Student: How does a nanobody grip a largely helical surface where charged side chains sit beside greasy ones? The target is an antitoxin VbhA domain-containing protein from Paenibacillus.

Target sequence: MAVKKTLKTEARSISAPRYALDELETHAKELFEVRAEVLAGAMYGADGELFTVTEVKERIQQFMKAKVD

Starting nanobody: QVQLVESGGGLVQAGGSLRLSCAASERISDFVYTGWFRQAPGKEREFVAAISMSGSKTDYADSVKGRFTISRDNNKNTISLQMNSLKPEDTAVYYCAASDDIYARGREELYDHWGQGTQVTVSS

In silico complex, binder last:
């Protein structure tokens, strides 16, 4: 079966820019292909004030999976 | 550090096509923007095309709209530039670039990672 590799440049991951949610919301469609309301829903209750784009992308993906009928 | 390597450049006659590729040492879908810039001899480097993290937003310089198409292949971890209907004024060194800035789009100063370039020469 597949062997997972998790090697990434740690310095880039740690230093990735962080943004406030209201700033990311104005770019939600452009960056994540979702409406701002979806981004707000995905980030509801998230700890902290500033987020990397990758953190938000992952939470949106989780949120969209959890939206089951 | 991030490494970007361009390929696919060469000599082509006007009206012809070329496809450039850019391979990255890190996952290309983790950059907020990736794109292509070019520099002709004696001119400033200029924007050609960019694609967003999701792949849903593409931007093009007016001079290449309708002729060039940027695309991304997450399996090969590359971005590509399909260049059709080439003109002599497209002759330049083409650079792949990447940014973590949500405002980058076609703004060269917001791109922090650059390849070494590949030459495209379009003969008349």
């Amino acid at each position: 079966m597949a062997v997972k590799k998790t090697l990434k440049t740690e310095a880039r991951s740690i230093s990735a820019p962080r943004y406030a949610l209201d700033e990311l919301e104005t770019h939600a469609k452009e960056l994540f292909e979702v409406r701002a309301e979806v981004l707000a829903g995905a980030m509801y209750g998230a700890d902290g004030e500033l987020f990397t784009v990758t953190e938000v992308k992952e939470r949106i993906q989780q949120f969209m999976k959890a939206k089951v009928d | 550090q991030v490494q970007l390597v361009e390929s696919g450049g060469g000599l082509v006659q006007a009206g012809g096509s070329l496809r450039l590729s850019c391979a990255a040492s890190e996952r290309i879908s983790d950059f907020v923007y990736t794109g292509w810039f070019r520099q002709a001899p004696g001119k400033e480097r200029e924007f050609v095309a960019a694609i967003s993290m999701s792949g849903s937003k593409t931007d093009y310089a007016d001079s290449v709209k309708g002729r060039f198409t940027i695309s991304r292949d997450n399996n090969k971890n590359t971005i590509s530039l399909q260049m059709n209907s080439l003109k002599p004024e497209d002759t330049a060194v083409y650079y792949c670039a990447a940014s973590d800035d949500i405002y980058a789009r076609g703004r060269e100063e917001l791109y922090d990672h650059w390849g070494q370039g590949t030459q495209v020469t379009v003969s008349s």

Tutor: It must cover nonpolar surface while giving buried charges a partner. All structures and binding effects here are computed, not measured. Each candidate mutates the reference, the best binder so far, and only an improvement replaces it.

Student: What about Ser56Ile with Tyr103Gly? Ser56 in CDR2 touches target Glu33; Tyr103 in CDR3 hydrogen-bonds to target Glu23 and lies against target His27.

Tutor: Predicted binding is weaker. No reliable pose emerges, but glycine plausibly sacrifices the ring's contacts and loosens the loop.

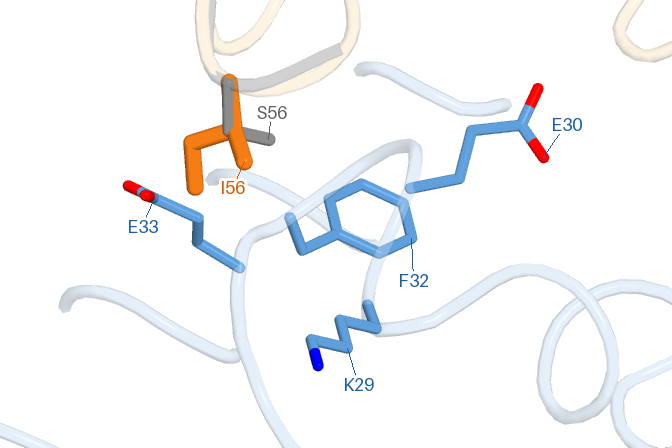
Ser56Ile is overlaid on the reference pose, old side chain gray and new orange, with target Glu30, Phe32 and Glu33 in blue. Throughout, dashed lines are the polar contacts of just the one model drawn; the description keeps to bonds found in a majority of the models.

Student: And Tyr33Pro with Tyr103Phe? These tyrosines hydrogen-bond to target Glu30 and Glu23, respectively.

Tutor: The model finds binding far less likely and cannot place the nanobody. Losing both hydroxyls may matter, and proline could distort CDR1.

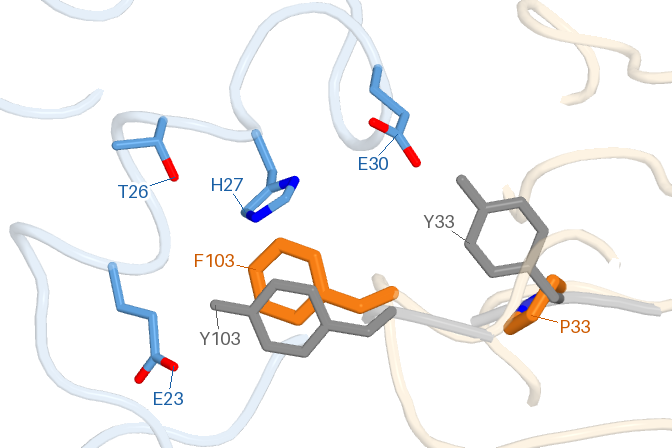
Tyr103Phe and Tyr33Pro are overlaid on the reference pose near target Glu23, His27 and Glu30.

Student: What of Ser29Lys, Asp30Phe and Phe31Arg in CDR1? Ser29 and Asp30 graze target Lys57, while Phe31 rests on target Arg12.

Tutor: Computed binding weakens. The pose is uncertain, though the added positive charges may repel those basic target residues.

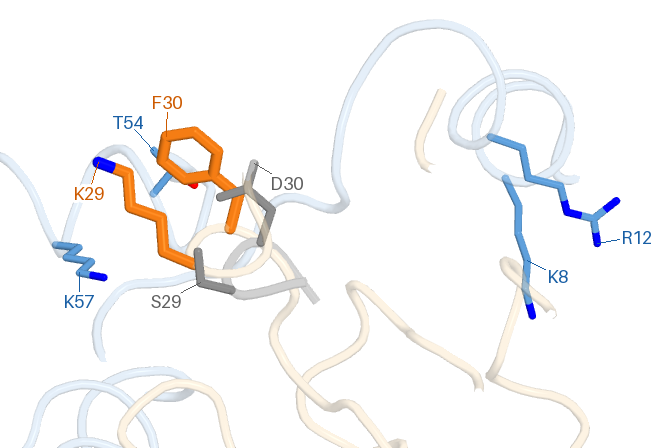
Asp30Phe and Ser29Lys appear with target Lys8, Arg12 and Lys57.

Student: Take Phe31Gly, Asp100Thr and Arg105Trp. Phe31 touches target Arg12; Asp100 and Arg105 in CDR3 form salt bridges with target Arg12 and Glu30, respectively.

Tutor: Predicted binding is much weaker, with no dependable pose. Removing two charge pairs and a ring probably costs too much.

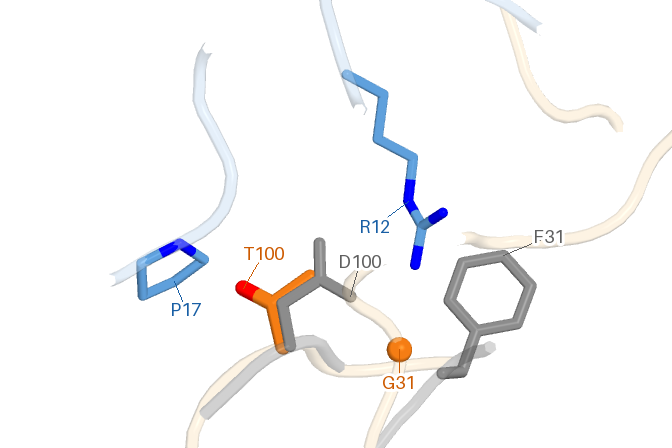
Asp100Thr and Phe31Gly are overlaid on the reference pose beside target Arg12 and Pro17.

Student: How about Ser29Ala and Asp101Ser? The originals only brush target Lys57 and Tyr19, respectively.

Tutor: Predicted binding is stronger, so this becomes the reference. Ala29 makes a backbone hydrogen bond to target Lys57, Ser101 stays marginal, and binder Val32 gains contact with target Leu31. The loops may settle better, though neither mutation is isolated.

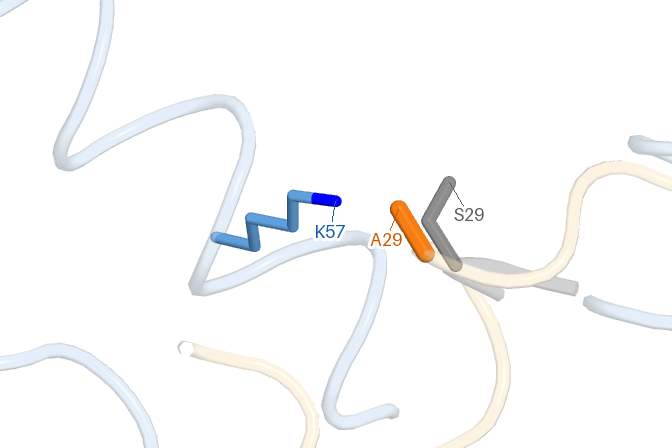
Ser29Ala appears beside target Lys57.

Student: And Tyr33His with Tyr103Arg, replacing the hydrogen-bond partners of target Glu30 and Glu23?

Tutor: By the model, binding is less likely. Arg103 forms a salt bridge with target Glu23, but His33 holds no lasting contact, and binder Ser54 loses contacts with target Leu31 and Phe32. Those losses seem to outweigh the bridge.

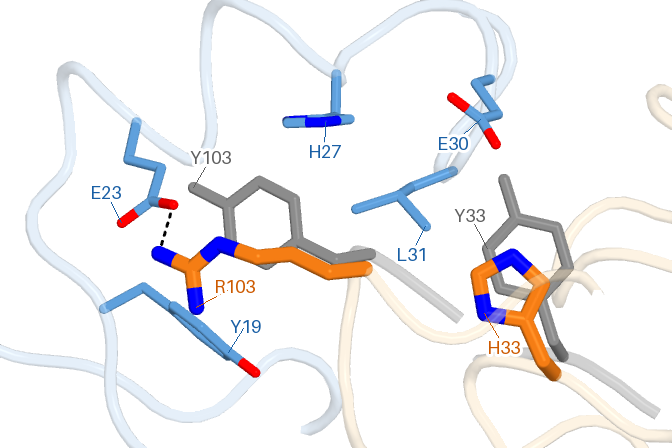
Tyr103Arg and Tyr33His appear with target Glu23, His27 and Glu30.

Student: Suppose Tyr103Arg comes instead with Ser56Met, where serine touches target Glu33?

Tutor: Predicted binding is about unchanged, and the reference stays. Met56 keeps that contact, while Arg103 pairs with target Glu23 and leans on target Tyr19. Arginine looks tolerable here, which casts suspicion on Tyr33His in the previous candidate.

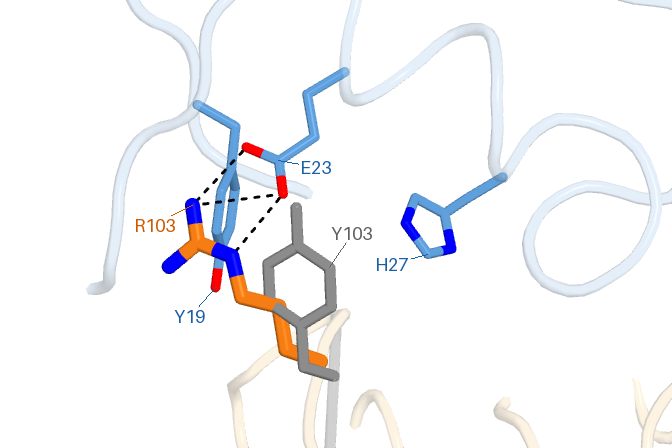
Tyr103Arg is shown with target Tyr19, Glu23 and His27.

Student: What about Glu26Gly and Ser52Thr? Glu26 in CDR1 pairs with target Arg12; Ser52 in CDR2 hydrogen-bonds to target Glu30's backbone.

Tutor: Modelled binding is weaker. Thr52 keeps the bond, but Gly26 has no stable contact, and binder Phe31 also leaves target Arg12. The lost salt bridge is a plausible cause.

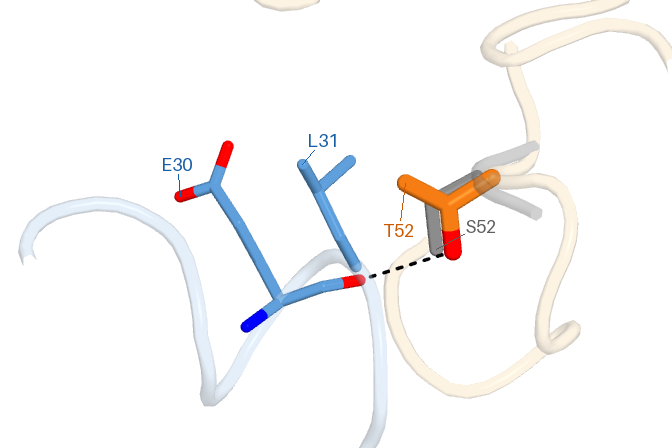
Ser52Thr appears beside target Glu30 and Leu31.

Student: And Met53Glu with Arg105Pro? Met53 in CDR2 lies against target Val53 and Lys57; Arg105 pairs with target Glu30.

Tutor: Predicted binding weakens sharply, leaving no trustworthy pose. Glutamate probably suits the greasy patch poorly, while proline removes a charge pair and may bend CDR3.

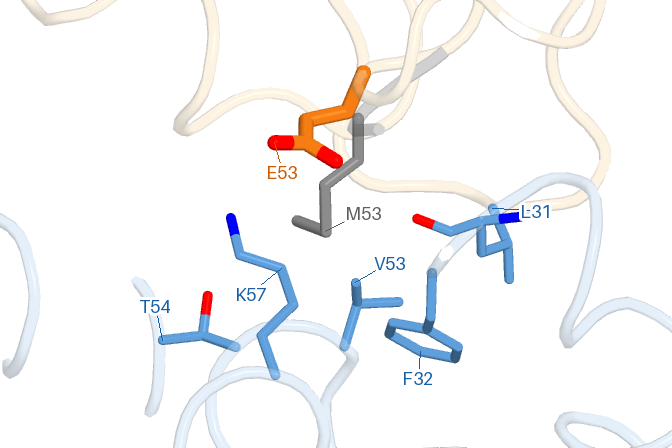
Met53Glu is shown with target Leu31, Val53 and Lys57.

Student: What of Ser52Leu and Tyr103Met, where the originals hydrogen-bond to target Glu30 and Glu23?

Tutor: This candidate is far less likely to bind, by the model. Leu52 touches target Glu30 and Leu31, Met103 finds no steady partner, and binder Tyr33 loses its hydrogen bond. Nonpolar bulk apparently cannot replace these polar links.

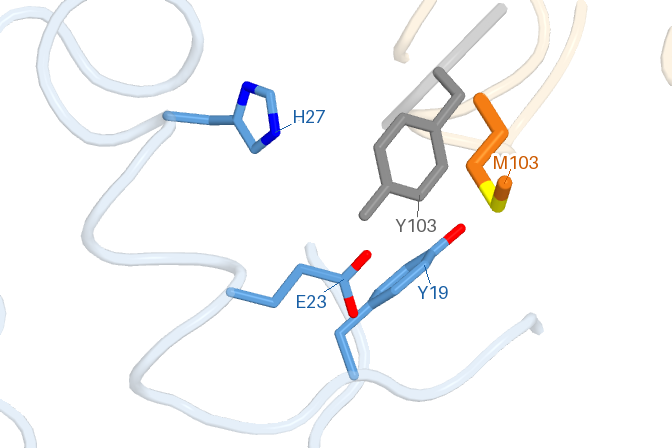
Tyr103Met appears with target Tyr19, Glu23 and His27.

Student: Take Met53Phe, Asp100Ile and Tyr103Val. Their old partners include target Val53, Arg12 and Glu23, respectively.

Tutor: Much weaker binding is predicted. The pose is unresolved, but isoleucine and valine cannot supply the former salt bridge and side-chain hydrogen bond, which may explain it.

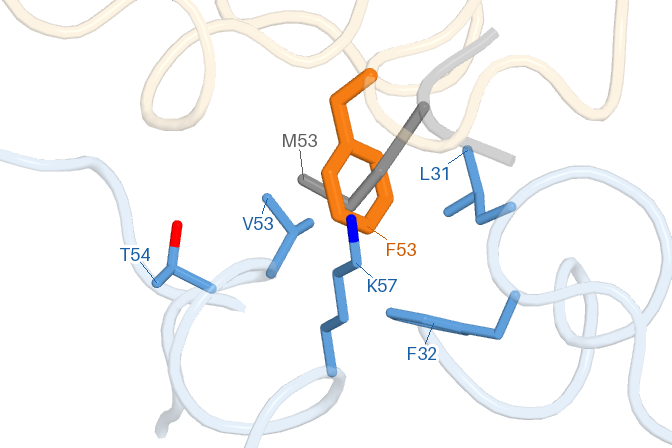
Met53Phe is shown with target Leu31, Phe32 and Val53.

Student: How about Tyr33Lys, Ser52Ala and Asp100Arg? Tyr33 and Ser52 bond to target Glu30, and Asp100 to target Arg12.

Tutor: Computed binding is far weaker. Lys33 pairs with target Glu30, which Ala52 hardly reaches, and Arg100 rests on target Ala16 and Pro17. Reversing the charge beside target Arg12 probably contributes.

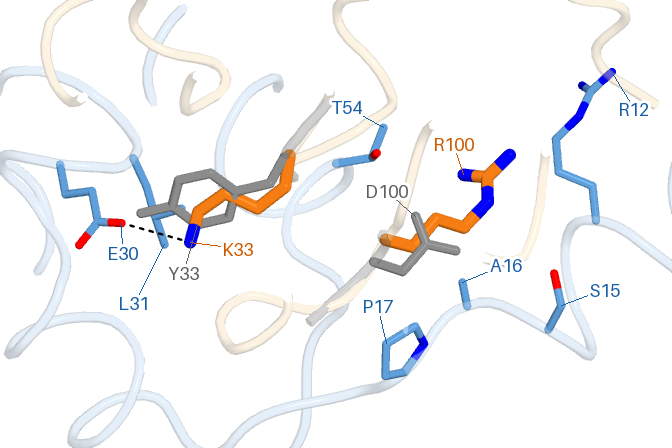
Asp100Arg and Tyr33Lys appear with target Arg12, Pro17 and Glu30.

Student: And Met53Ile, Ser54Leu and Lys57Thr in CDR2? Met53 touches target Val53 and Lys57, Ser54 bonds to the backbone of target Glu30 and Leu31, and the binder's Lys57 touches target Glu30.

Tutor: The model predicts stronger binding, making this the reference. Ile53 adds contact with target Leu31, Leu54 lies against target Phe32 and Lys57, and Thr57 hydrogen-bonds to target Glu30's backbone. Better nonpolar coverage may outweigh the losses, which include binder Arg105's salt bridge.

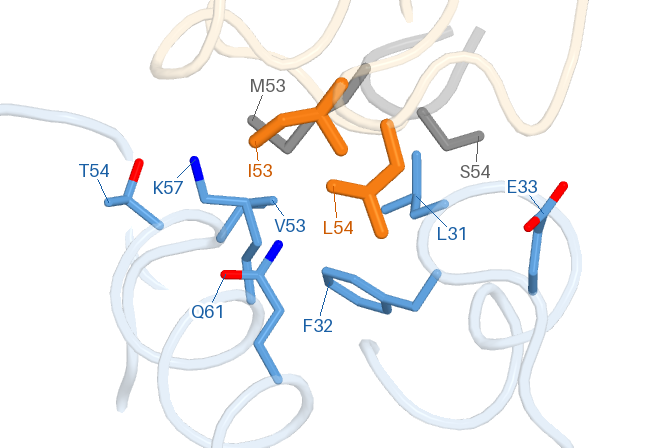
Ser54Leu and Met53Ile appear with target Leu31, Phe32, Val53 and Lys57.

Student: What about Ile53Val, Ile102Leu and His113Phe? Both isoleucines touch target Leu31, Ile102 in CDR3 also makes a backbone hydrogen bond to target Tyr19, and His113 has no regular partner.

Tutor: Predicted binding becomes much weaker. Val53 and Leu102 of the binder both lose target Leu31, the backbone bond disappears, and Phe113 stays unengaged. Binder Glu26 loses its salt bridge too. Side-chain shape seems to matter beyond greasiness.

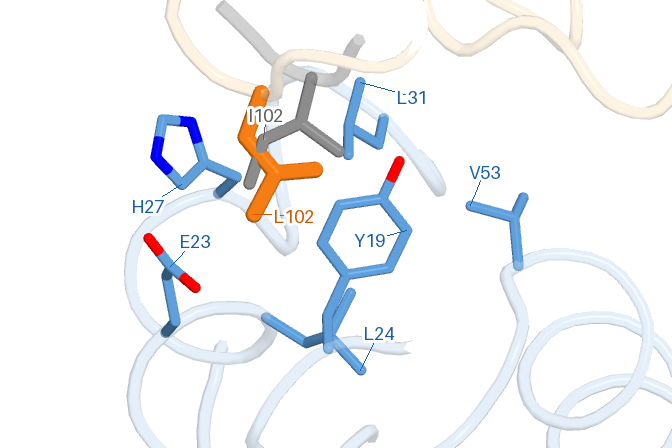
Ile102Leu is shown with target Tyr19, Glu23, His27 and Leu31.

Student: And Ser52Tyr with Tyr103Trp, at the hydrogen bonds to target Glu30 and Glu23?

Tutor: Binding is far less likely in the model, with no convincing pose. The larger side chains may crowd the target helix.

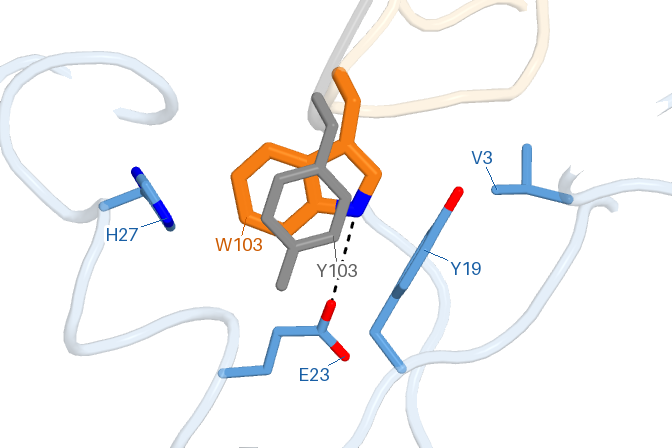
Tyr103Trp appears with target Tyr19, Glu23 and His27.

Student: Take Asp30Ile, Asp100Ser and Ile102Gln. The aspartates pair with target Lys57 and Arg12, and Ile102 sits among target Tyr19, Glu23, His27 and Leu31.

Tutor: Expected binding is much weaker. No pose is secure, but losing two salt bridges while making a nonpolar contact polar is a likely reason.

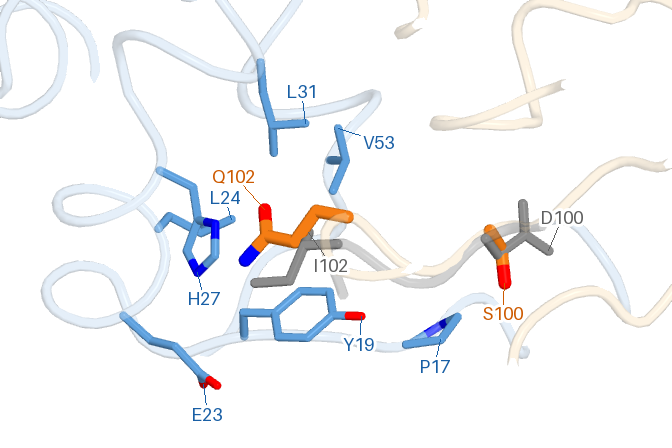
Ile102Gln and Asp100Ser are overlaid on the reference pose near target Pro17, Tyr19 and Leu31.

Student: What of Asp30Trp and Arg105Gly? Asp30 pairs with target Lys57, while Arg105 now only skims target Glu30.

Tutor: The prediction is far weaker binding, without a settled pose. Tryptophan forfeits the salt bridge, and glycine may make CDR3 too flexible.

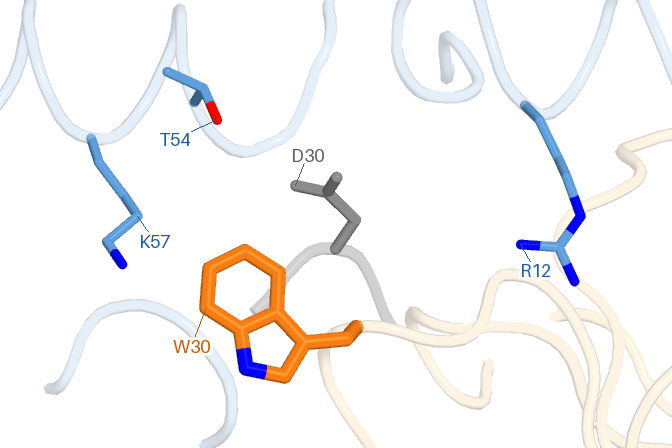
Asp30Trp is shown with target Arg12, Thr54 and Lys57.

Student: How about Phe31Leu and His113Asp? Phe31 rests on target Arg12, and His113 in CDR3 has no lasting contact.

Tutor: Predicted binding is stronger, and both mutations join the reference. Leu31 of the binder only grazes target Arg12, Asp113 stays unengaged, and binder Val32 and Tyr33 lose contact with target Leu31. These contacts do not explain the gain.

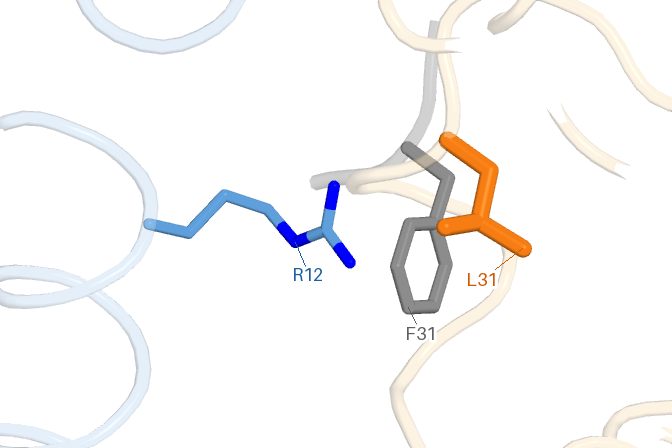
Phe31Leu appears beside target Arg12.

Student: And Ser52Gly with Asp100Asn, where the originals bond to target Glu30's backbone and target Arg12?

Tutor: Modelled binding weakens greatly. Gly52 loses steady contact; Asn100 touches target Pro17 and makes a backbone hydrogen bond to target Tyr19, but lacks the salt bridge. Binder Arg105 regains its bridge, apparently too little to replace the hydroxyl and charge.

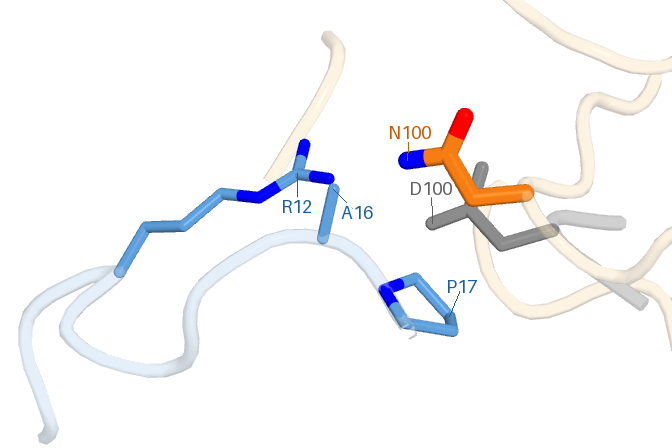
Asp100Asn is shown with target Arg12, Ala16 and Pro17.

Student: Which design is best overall?

Tutor: The one carrying Ser29Ala, Phe31Leu, Met53Ile, Ser54Leu, Lys57Thr, Asp101Ser and His113Asp. Its predicted binding is far stronger than the starting nanobody's, with moderate confidence in the interface.

Final sequence: QVQLVESGGGLVQAGGSLRLSCAASERIADLVYTGWFRQAPGKEREFVAAISILGSTTDYADSVKGRFTISRDNNKNTISLQMNSLKPEDTAVYYCAASDSIYARGREELYDDWGQGTQVTVSS

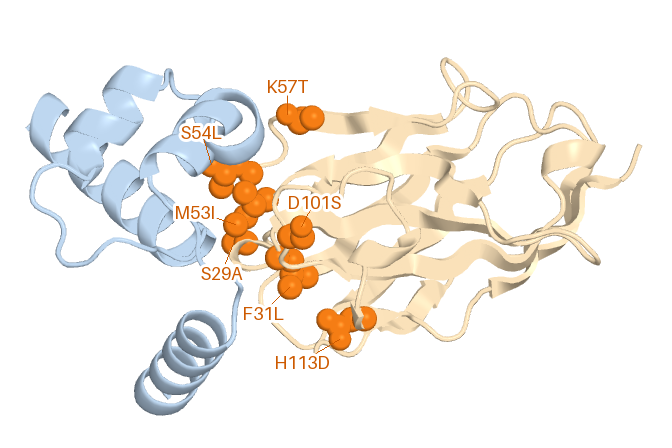
The whole final complex shows the target in pale blue, the binder in pale orange and the mutated side chains as orange spheres.

Student: So what does this target want from a binder?

Tutor: The predictions favor acidic side chains facing its basic ones: binder Glu26 and Asp100 at target Arg12, and binder Asp30 at target Lys57. They favor well-fitted aliphatic side chains, with Ile53 and Leu54 covering target Leu31, Phe32 and Val53, and Ile102 against target Tyr19, His27 and Leu31. The target's Glu30 takes hydrogen bonds from binder Tyr33 and, at its backbone, from small polar Ser52, Ser56 and Thr57. Target Glu23 suits a donor at binder position 103, tyrosine or perhaps arginine.

Because the mutations come in groups, individual roles remain inferences. Still, the predictions argue against removing those acids, replacing binder Tyr33, Ser52 or Ile102, charging binder position 53, or putting glycine or proline at contact positions.